Client: My target is a tetratricopeptide repeat protein from Synechococcales: MSRDDCLREVTLDRLEEQIAVCDKVVAAYPDDPGPRNERYLLHSLAGNDEQACEDLREALRLAERLPEDELDAQLRSDLEVRRELCAEGPLTSPPTPPAPSP

My starting binder is a nanobody: QVQLQESGGGLVQTGGSLRLSCKASGRNIRLVEAAWSRQAPGKQREFVASILVITGTTYYSGSVKGRFTVSRDNAKETVYLQMNDLKPEDSAVYYCAAYILVRDDDGTMIKQYWGRGTQVTVSS

A model of the two together, with the target as the first chain:
Amino acid sequence: MSRDDCLREVTLDRLEEQIAVCDKVVAAYPDDPGPRNERYLLHSLAGNDEQACEDLREALRLAERLPEDELDAQLRSDLEVRRELCAEGPLTSPPTPPAPSP
Amino acid sequence: QVQLQESGGGLVQTGGSLRLSCKASGRNIRLVEAAWSRQAPGKQREFVASILVITGTTYYSGSVKGRFTVSRDNAKETVYLQMNDLKPEDSAVYYCAAYILVRDDDGTMIKQYWGRGTQVTVSS
Repeated sequence: MSRDDCLREVTLDRLEEQIAVCDKVVAAYPDDPGPRNERYLLHSLAGNDEQACEDLREALRLAERLPEDELDAQLRSDLEVRRELCAEGPLTSPPTPPAPSP
Repeated sequence: QVQLQESGGGLVQTGGSLRLSCKASGRNIRLVEAAWSRQAPGKQREFVASILVITGTTYYSGSVKGRFTVSRDNAKETVYLQMNDLKPEDSAVYYCAAYILVRDDDGTMIKQYWGRGTQVTVSS
């Protein structure tokens, strides 16, 4: 199971299959914030907002424990942007998305 | 091959408007999620707005909510940031980041790309 398998072979109409692949990646690399940050995106696309934010919060927790020079720069930037999506400020969840228009 | 490029920055007076564009270019690509961030000199980069392009769901930071609107044009693989009622505090380099679905002969993958940034300067 490769670290990069979460976002490989993705089809938008079979997201549950890709999430199942990413579940195995997260289990294989439990201390790596990368796979959890990627599963956040898959859950968000699938409409699984609670699971997405659980993954994001854990990715943030894991990243905080890494030395700054060991955290990939793109991952650090991505987590910084996404931190606000599941929180109102440092401790709360992000605002509810607008309702879809017909 | 695959590129993400911002445009539309410039100099504008307080109270004015600008529209930034973030265009993904390449073969067999589709925008999945895009986010705008900004960084002013001496400050940390901060989140501005984002859109989950597939669903149209948008998010805004508190500092821009009500003044900025993010939108999409799926035919052009482009996301826009409409900035209204601009203030000097909005002066920054604005960056677009996106997750892009890329299909090639080896399969389909979602990859992250960053643009180079576009300068917005709001004068008094």

Where do they meet?

Consultant: The structures and binding outcomes here are all computed, not measured. Numbering is sequential along each chain, not by an antibody scheme.

The target's helices present hydrophobic Leu41, Leu45, Val81 and Leu85 alongside charged Asp78 and Arg82, and a loop adds Leu7 through Leu12. The binder's CDR3 pairs with that loop's backbone, CDR1 and CDR2 cover target Leu45, and framework residues lie along the helix bearing target Val81.

Client: Is Glu33Tyr+Tyr99Phe+Gly107Arg a weaker or stronger partner for the target?

Consultant: Far weaker, by prediction. In the parent sequence, meaning the best design so far, binder Glu33 forms a salt bridge with target Arg82, and binder Tyr99 hydrogen-bonds to target Asp78. The mutant removes the charge and hydroxyl responsible, but it cannot be placed reliably on the target, and no single mutation can be blamed.

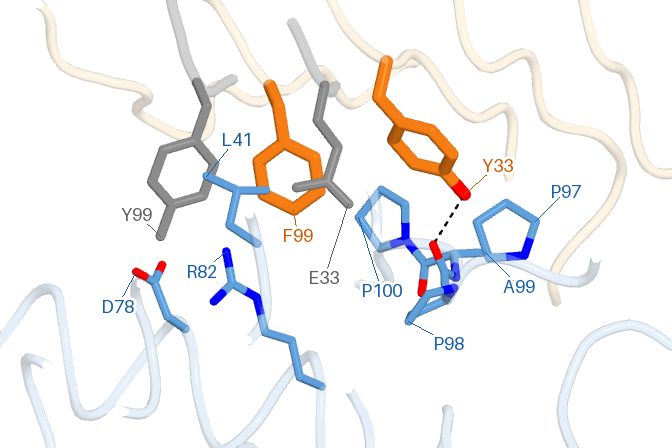
Glu33Tyr and Tyr99Phe near target Leu41, Asp78 and Arg82, with old side chains gray, new ones orange and target residues blue. The close-ups each come from a single predicted structure, whose polar contacts are dashed; some don't hold up in repeat predictions, and the text doesn't count them.

Client: How should Gly107Tyr rank against the parent sequence?

Consultant: Below it in predicted binding. Gly107 in CDR3 only grazes target Glu9, whereas tyrosine rests against it. The added contact doesn't explain the loss.

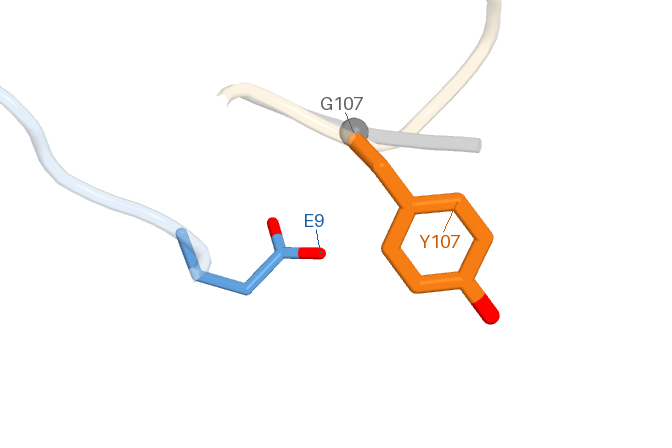
Gly107Tyr beside target Glu9.

Client: Is Ile110Leu going to bind worse?

Consultant: Yes, it is expected to. Both versions of this CDR3 residue make a backbone hydrogen bond to target Leu7 and nestle against target Leu7 and Val10. Leucine also reaches target Leu41, but binder Tyr99 loses contact with target Arg82. Moving the side chain's branch point may disturb the surrounding fit.

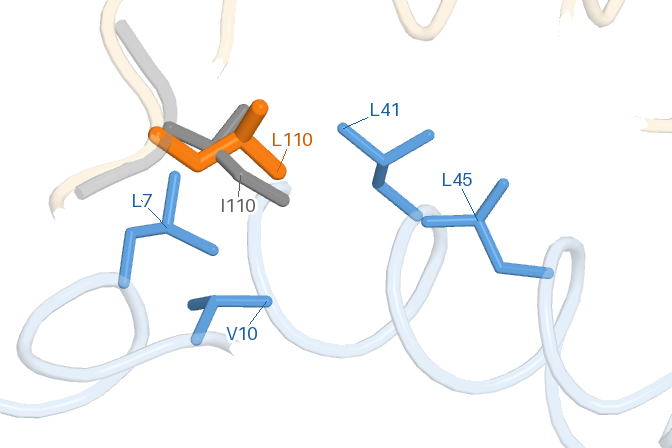
Ile110Leu among target Leu7, Val10, Leu41 and Leu45.

Client: Does Tyr99Arg lose or gain affinity?

Consultant: It loses a great deal of predicted affinity. Tyr99 in CDR3 lies against target Leu7, Leu41, Asp78 and Arg82. The mutant has no dependable bound structure, but a flexible, positive side chain plausibly suits neither the leucines nor the neighboring arginine.

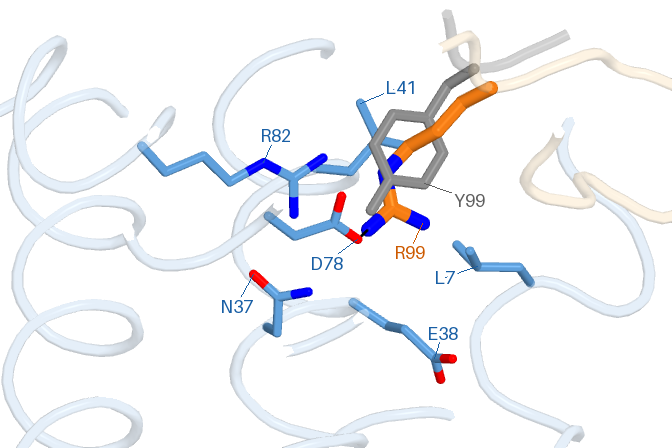
Tyr99Arg with target Leu7, Leu41, Asp78 and Arg82.

Client: Would Arg30Phe bind any differently from the parent sequence?

Consultant: Yes, more weakly in the prediction. Arg30 in CDR1 leans on target Leu12, while phenylalanine finds no lasting contact. Arginine's long, flexible chain may reach where a rigid ring cannot.

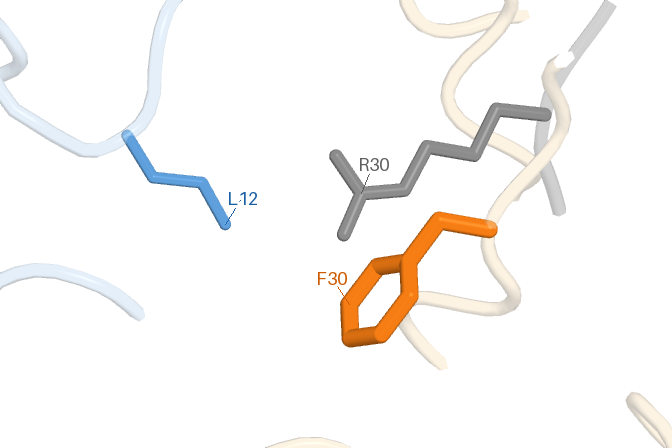
Arg30Phe near target Leu12.

Client: Is Ser50Ile+Thr58Val+Thr108Ile a weaker or stronger partner?

Consultant: Weaker, as modelled. In CDR2, Ile50 presses on target Leu85, which serine only brushed, and position 58 stays out of the interface. In CDR3, Thr108 pairs with the backbone of target Glu9 and Val10, but Ile108 keeps only the Glu9 bond. That loss may matter, though the mutations' effects cannot be separated.

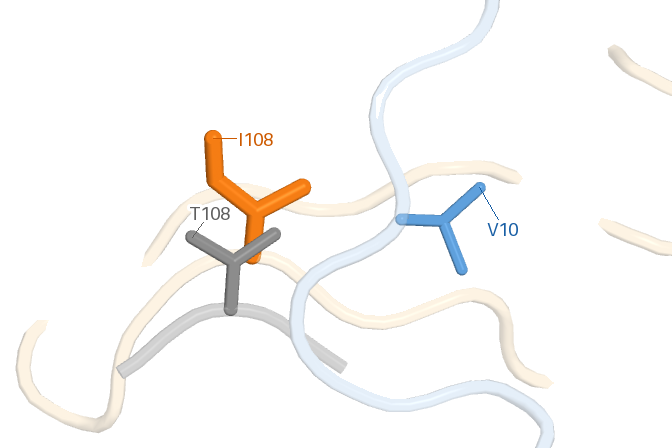
Thr108Ile beside target Val10.

Client: Where does Thr57Lys+Gly107Asp+Gln112His rank against the parent sequence?

Consultant: Above it in predicted binding, so it becomes the parent sequence. Lys57 in CDR2 forms a salt bridge with target Asp49, where threonine had no stable partner. Binder Asp107 hydrogen-bonds to the backbone of target Glu9, despite their like charges. Binder His112 trades glutamine's hydrogen bond to target Asp78 for contact with target Gln74. The new polar links may help, but the credit belongs to the set.

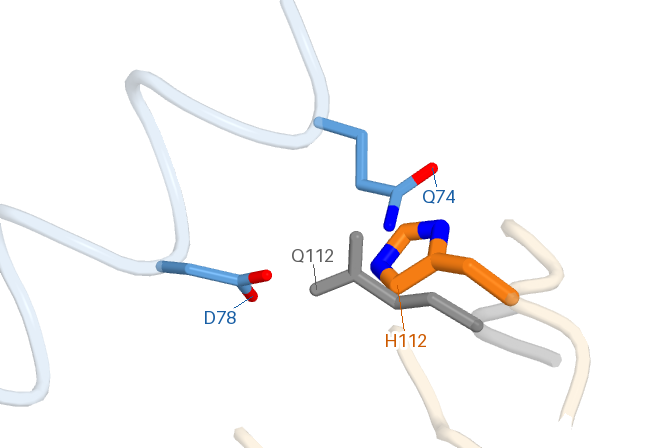
Gln112His with target Gln74 and Asp78.

Client: On this parent sequence, is Ile110Leu going to bind worse?

Consultant: Yes, the prediction is worse again. Binder Ile110 now touches target Leu7, Val10 and Leu41. Leucine keeps the backbone bond but lets go of target Val10, which binder Leu101 picks up, and binder Val32 loses target Leu41. Losing in both backgrounds suggests that shape matters here beyond hydrophobicity.

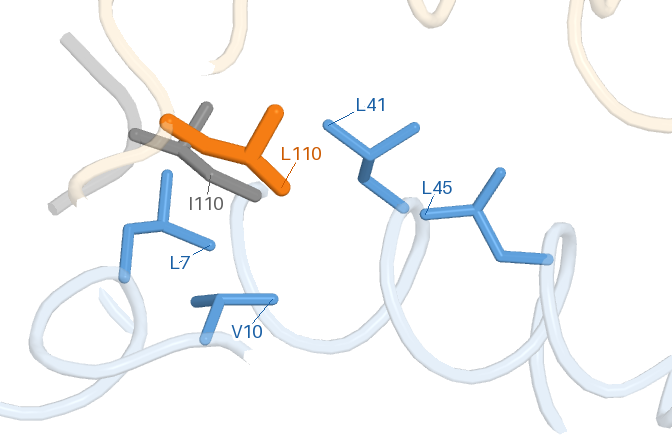
Ile110Leu with target Leu7, Val10, Leu41 and Leu45.

Client: Tell me whether Ile54Trp loses or gains affinity.

Consultant: It gains predicted affinity and is carried forward. Ile54 in CDR2 touches only target Leu45 in the parent sequence, while tryptophan spans target Val10, Thr11, Leu12 and Leu45. Its broad ring bridges loop and helix, a likely source of the gain. The binder also shifts, bringing its framework Ser37 and Arg45 against target Val81 and giving up some contacts, including that of its Leu101 with target Leu12.

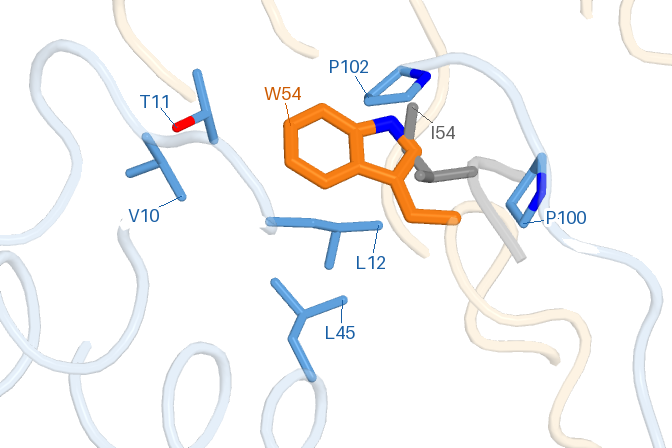
Ile54Trp with target Val10, Thr11, Leu12 and Leu45.

Client: Would His112Tyr leave binding any different?

Consultant: No, predicted binding is essentially unchanged, so histidine stays. In the shifted complex, binder His112 rests on target Asp78. Tyrosine keeps that contact, reaches target Gln74 and hydrogen-bonds to target Ser77. These additions bring no evident benefit, perhaps because such polar groups are equally well served by water.

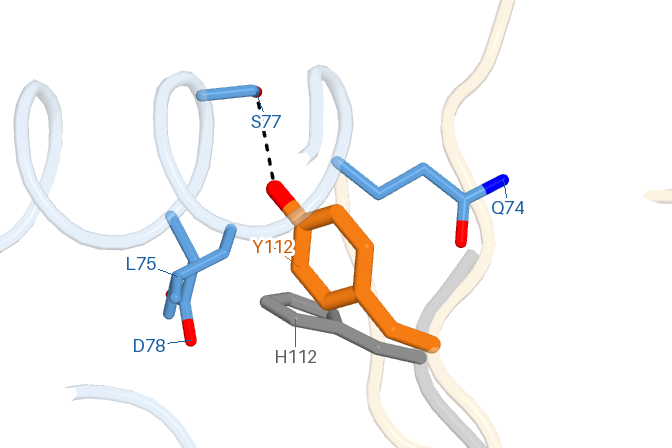
His112Tyr near target Gln74, Leu75, Ser77 and Asp78.

Client: Does Lys57Ile make a weaker or stronger partner?

Consultant: Neither, by prediction, and lysine stays. The binder exchanges its salt bridge with target Asp49 for nonpolar contact with target Pro95. Either the two are worth about the same, or neither contributes much.

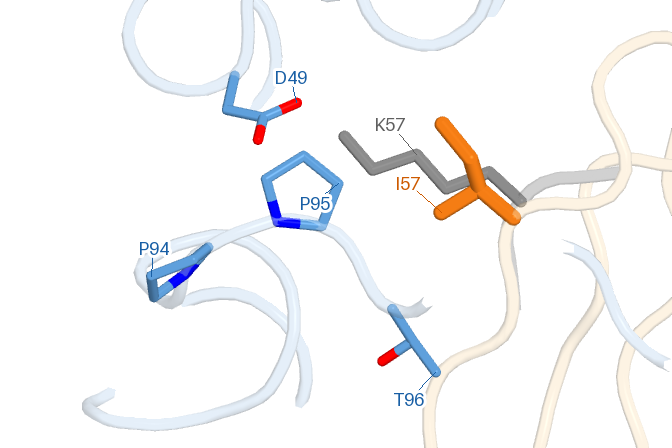
Lys57Ile with target Asp49 and Pro95.

Client: How should Tyr99Phe alone be ranked against the parent sequence?

Consultant: Higher in computed binding, making it the new parent sequence. Binder Tyr99 by now hydrogen-bonds to target Asn37. Phenylalanine gives that up but keeps its ring against target Leu7 and Leu41. Elsewhere, binder Val32 regains target Leu41, and binder Phe47 adds a backbone hydrogen bond with target Glu84, although binder Glu46 comes close to that like charge. The hydroxyl may not have repaid the cost of burying it. This mutation was also in the much weaker first mutant, so a combination's result need not hold for each member.

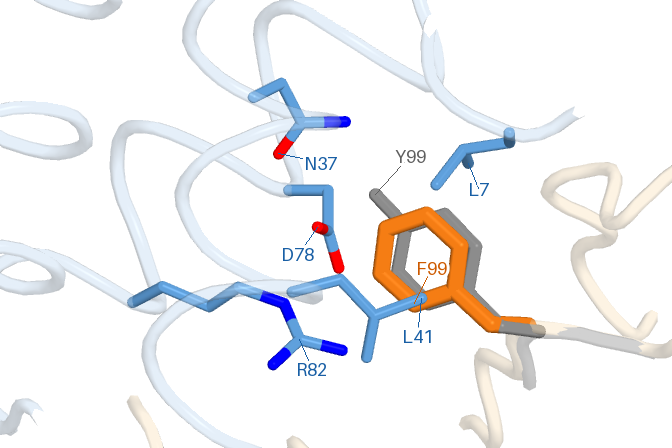
Tyr99Phe among target Leu7, Asn37, Leu41, Asp78 and Arg82.

Client: Is Phe99Leu going to bind worse?

Consultant: Yes, far worse, as predicted. Leucine holds target Leu41 but no longer reaches target Leu7. The binder shifts and, despite some new contacts, its Glu33 comes off target Leu41 and its Ser37 and Arg45 leave target Val81. An aromatic ring spanning both target leucines seems to seat the whole interface.

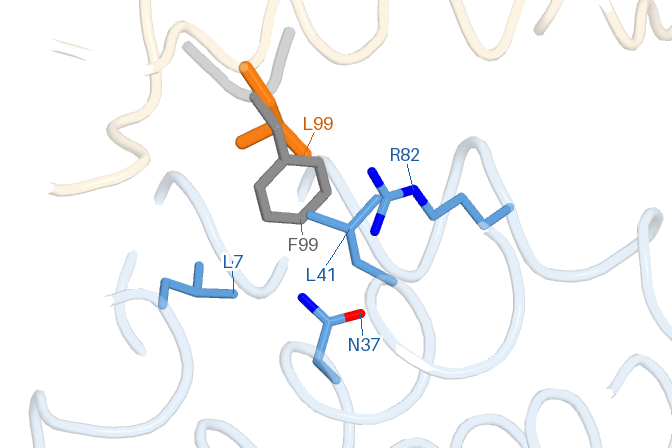
Phe99Leu with target Leu7, Asn37, Leu41 and Arg82.

Client: Does Asp107Val lose or gain affinity relative to the parent sequence?

Consultant: Neither gain nor loss is predicted, so aspartate remains. Binder Asp107 now has a salt bridge with target Arg8 but sits near negative target Glu9. Valine lies against both, and binder Thr108 adds a hydrogen bond to target Glu9. Removing an attraction and a repulsion together may roughly cancel.

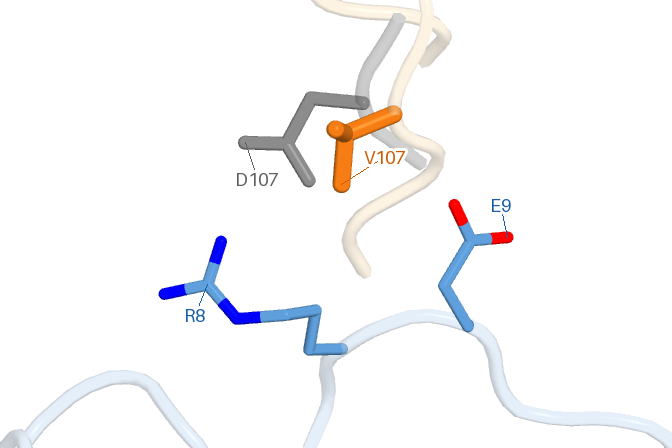
Asp107Val beside target Arg8 and Glu9.

Client: Would Asp106Arg+Met109His+Ile110Leu bind any differently?

Consultant: Yes, far more weakly by prediction, with no trustworthy placement on the target. In the parent sequence's CDR3, Asp106 has no lasting contact, Met109 lies across target Asp4, Leu7 and Arg8, and Ile110 fits against target Leu7, Val10 and Leu41. Ile110Leu was unfavorable alone, and replacing flexible methionine may compound that, but each mutation's share is unknown.

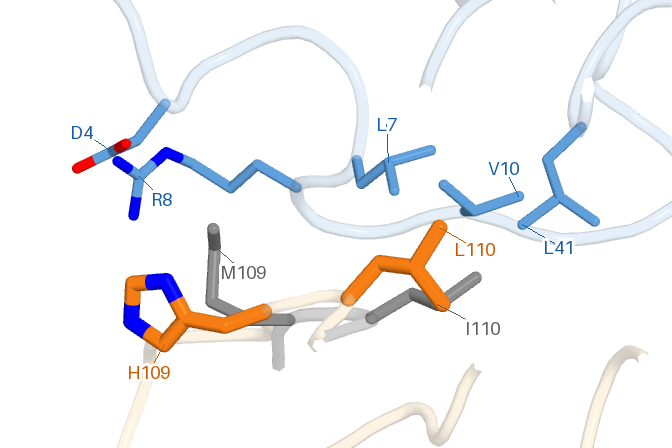
Met109His and Ile110Leu, laid onto the parent sequence's pose, with target Asp4, Leu7, Arg8, Val10 and Leu41.

Client: Is Thr55Glu a weaker or stronger partner?

Consultant: Weaker, the prediction suggests. Thr55 in CDR2 skims target Leu45. Glutamate only brushes target Leu12 and Leu45, and neighboring binder Trp54 loses its hold on target Leu45. An unpartnered charge probably sits poorly beside this hydrophobic patch.

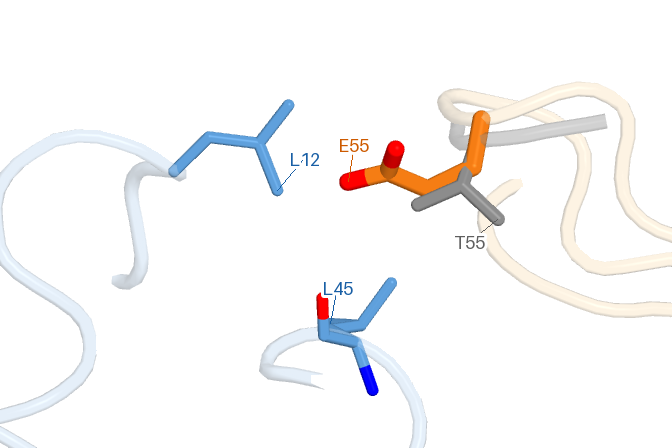
Thr55Glu near target Leu12 and Leu45.

Client: Which design comes out best overall?

Consultant: The one carrying Ile54Trp+Thr57Lys+Tyr99Phe+Gly107Asp+Gln112His, which has a confidently modelled interface and is predicted to bind far better than the start: QVQLQESGGGLVQTGGSLRLSCKASGRNIRLVEAAWSRQAPGKQREFVASILVWTGKTYYSGSVKGRFTVSRDNAKETVYLQMNDLKPEDSAVYYCAAFILVRDDDDTMIKHYWGRGTQVTVSS

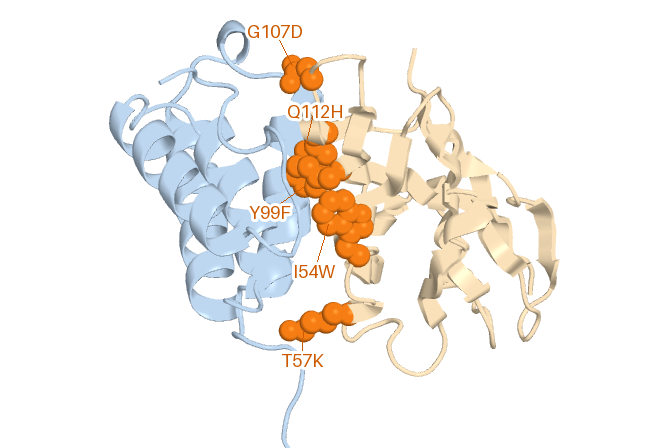
The whole final complex, with the target pale blue, the binder pale orange and side chains that differ from the start as orange spheres.

Client: What does this target want from a binder?

Consultant: The predictions favor well-shaped hydrophobic side chains over target Leu7, Val10, Leu12, Leu41 and Leu45. On the binder, that means an aromatic ring at 99, preferably phenylalanine, a broad tryptophan at 54 and isoleucine at 110, with the backbone at 108 and 110 paired to the target's loop. The best design also keeps binder Glu33 against target Arg82, binder Phe47 over target Val81 and Leu85, and binder Met109 along the loop, though no single mutation isolates their value.

Binder positions 57, 107 and 112 have more latitude: lysine or isoleucine, aspartate or valine, and histidine or tyrosine, respectively, do about equally well. The predictions most strongly disfavor arginine or leucine at 99, and also advise against leucine at 110, glutamate at 55, phenylalanine at 30 and tyrosine at 107.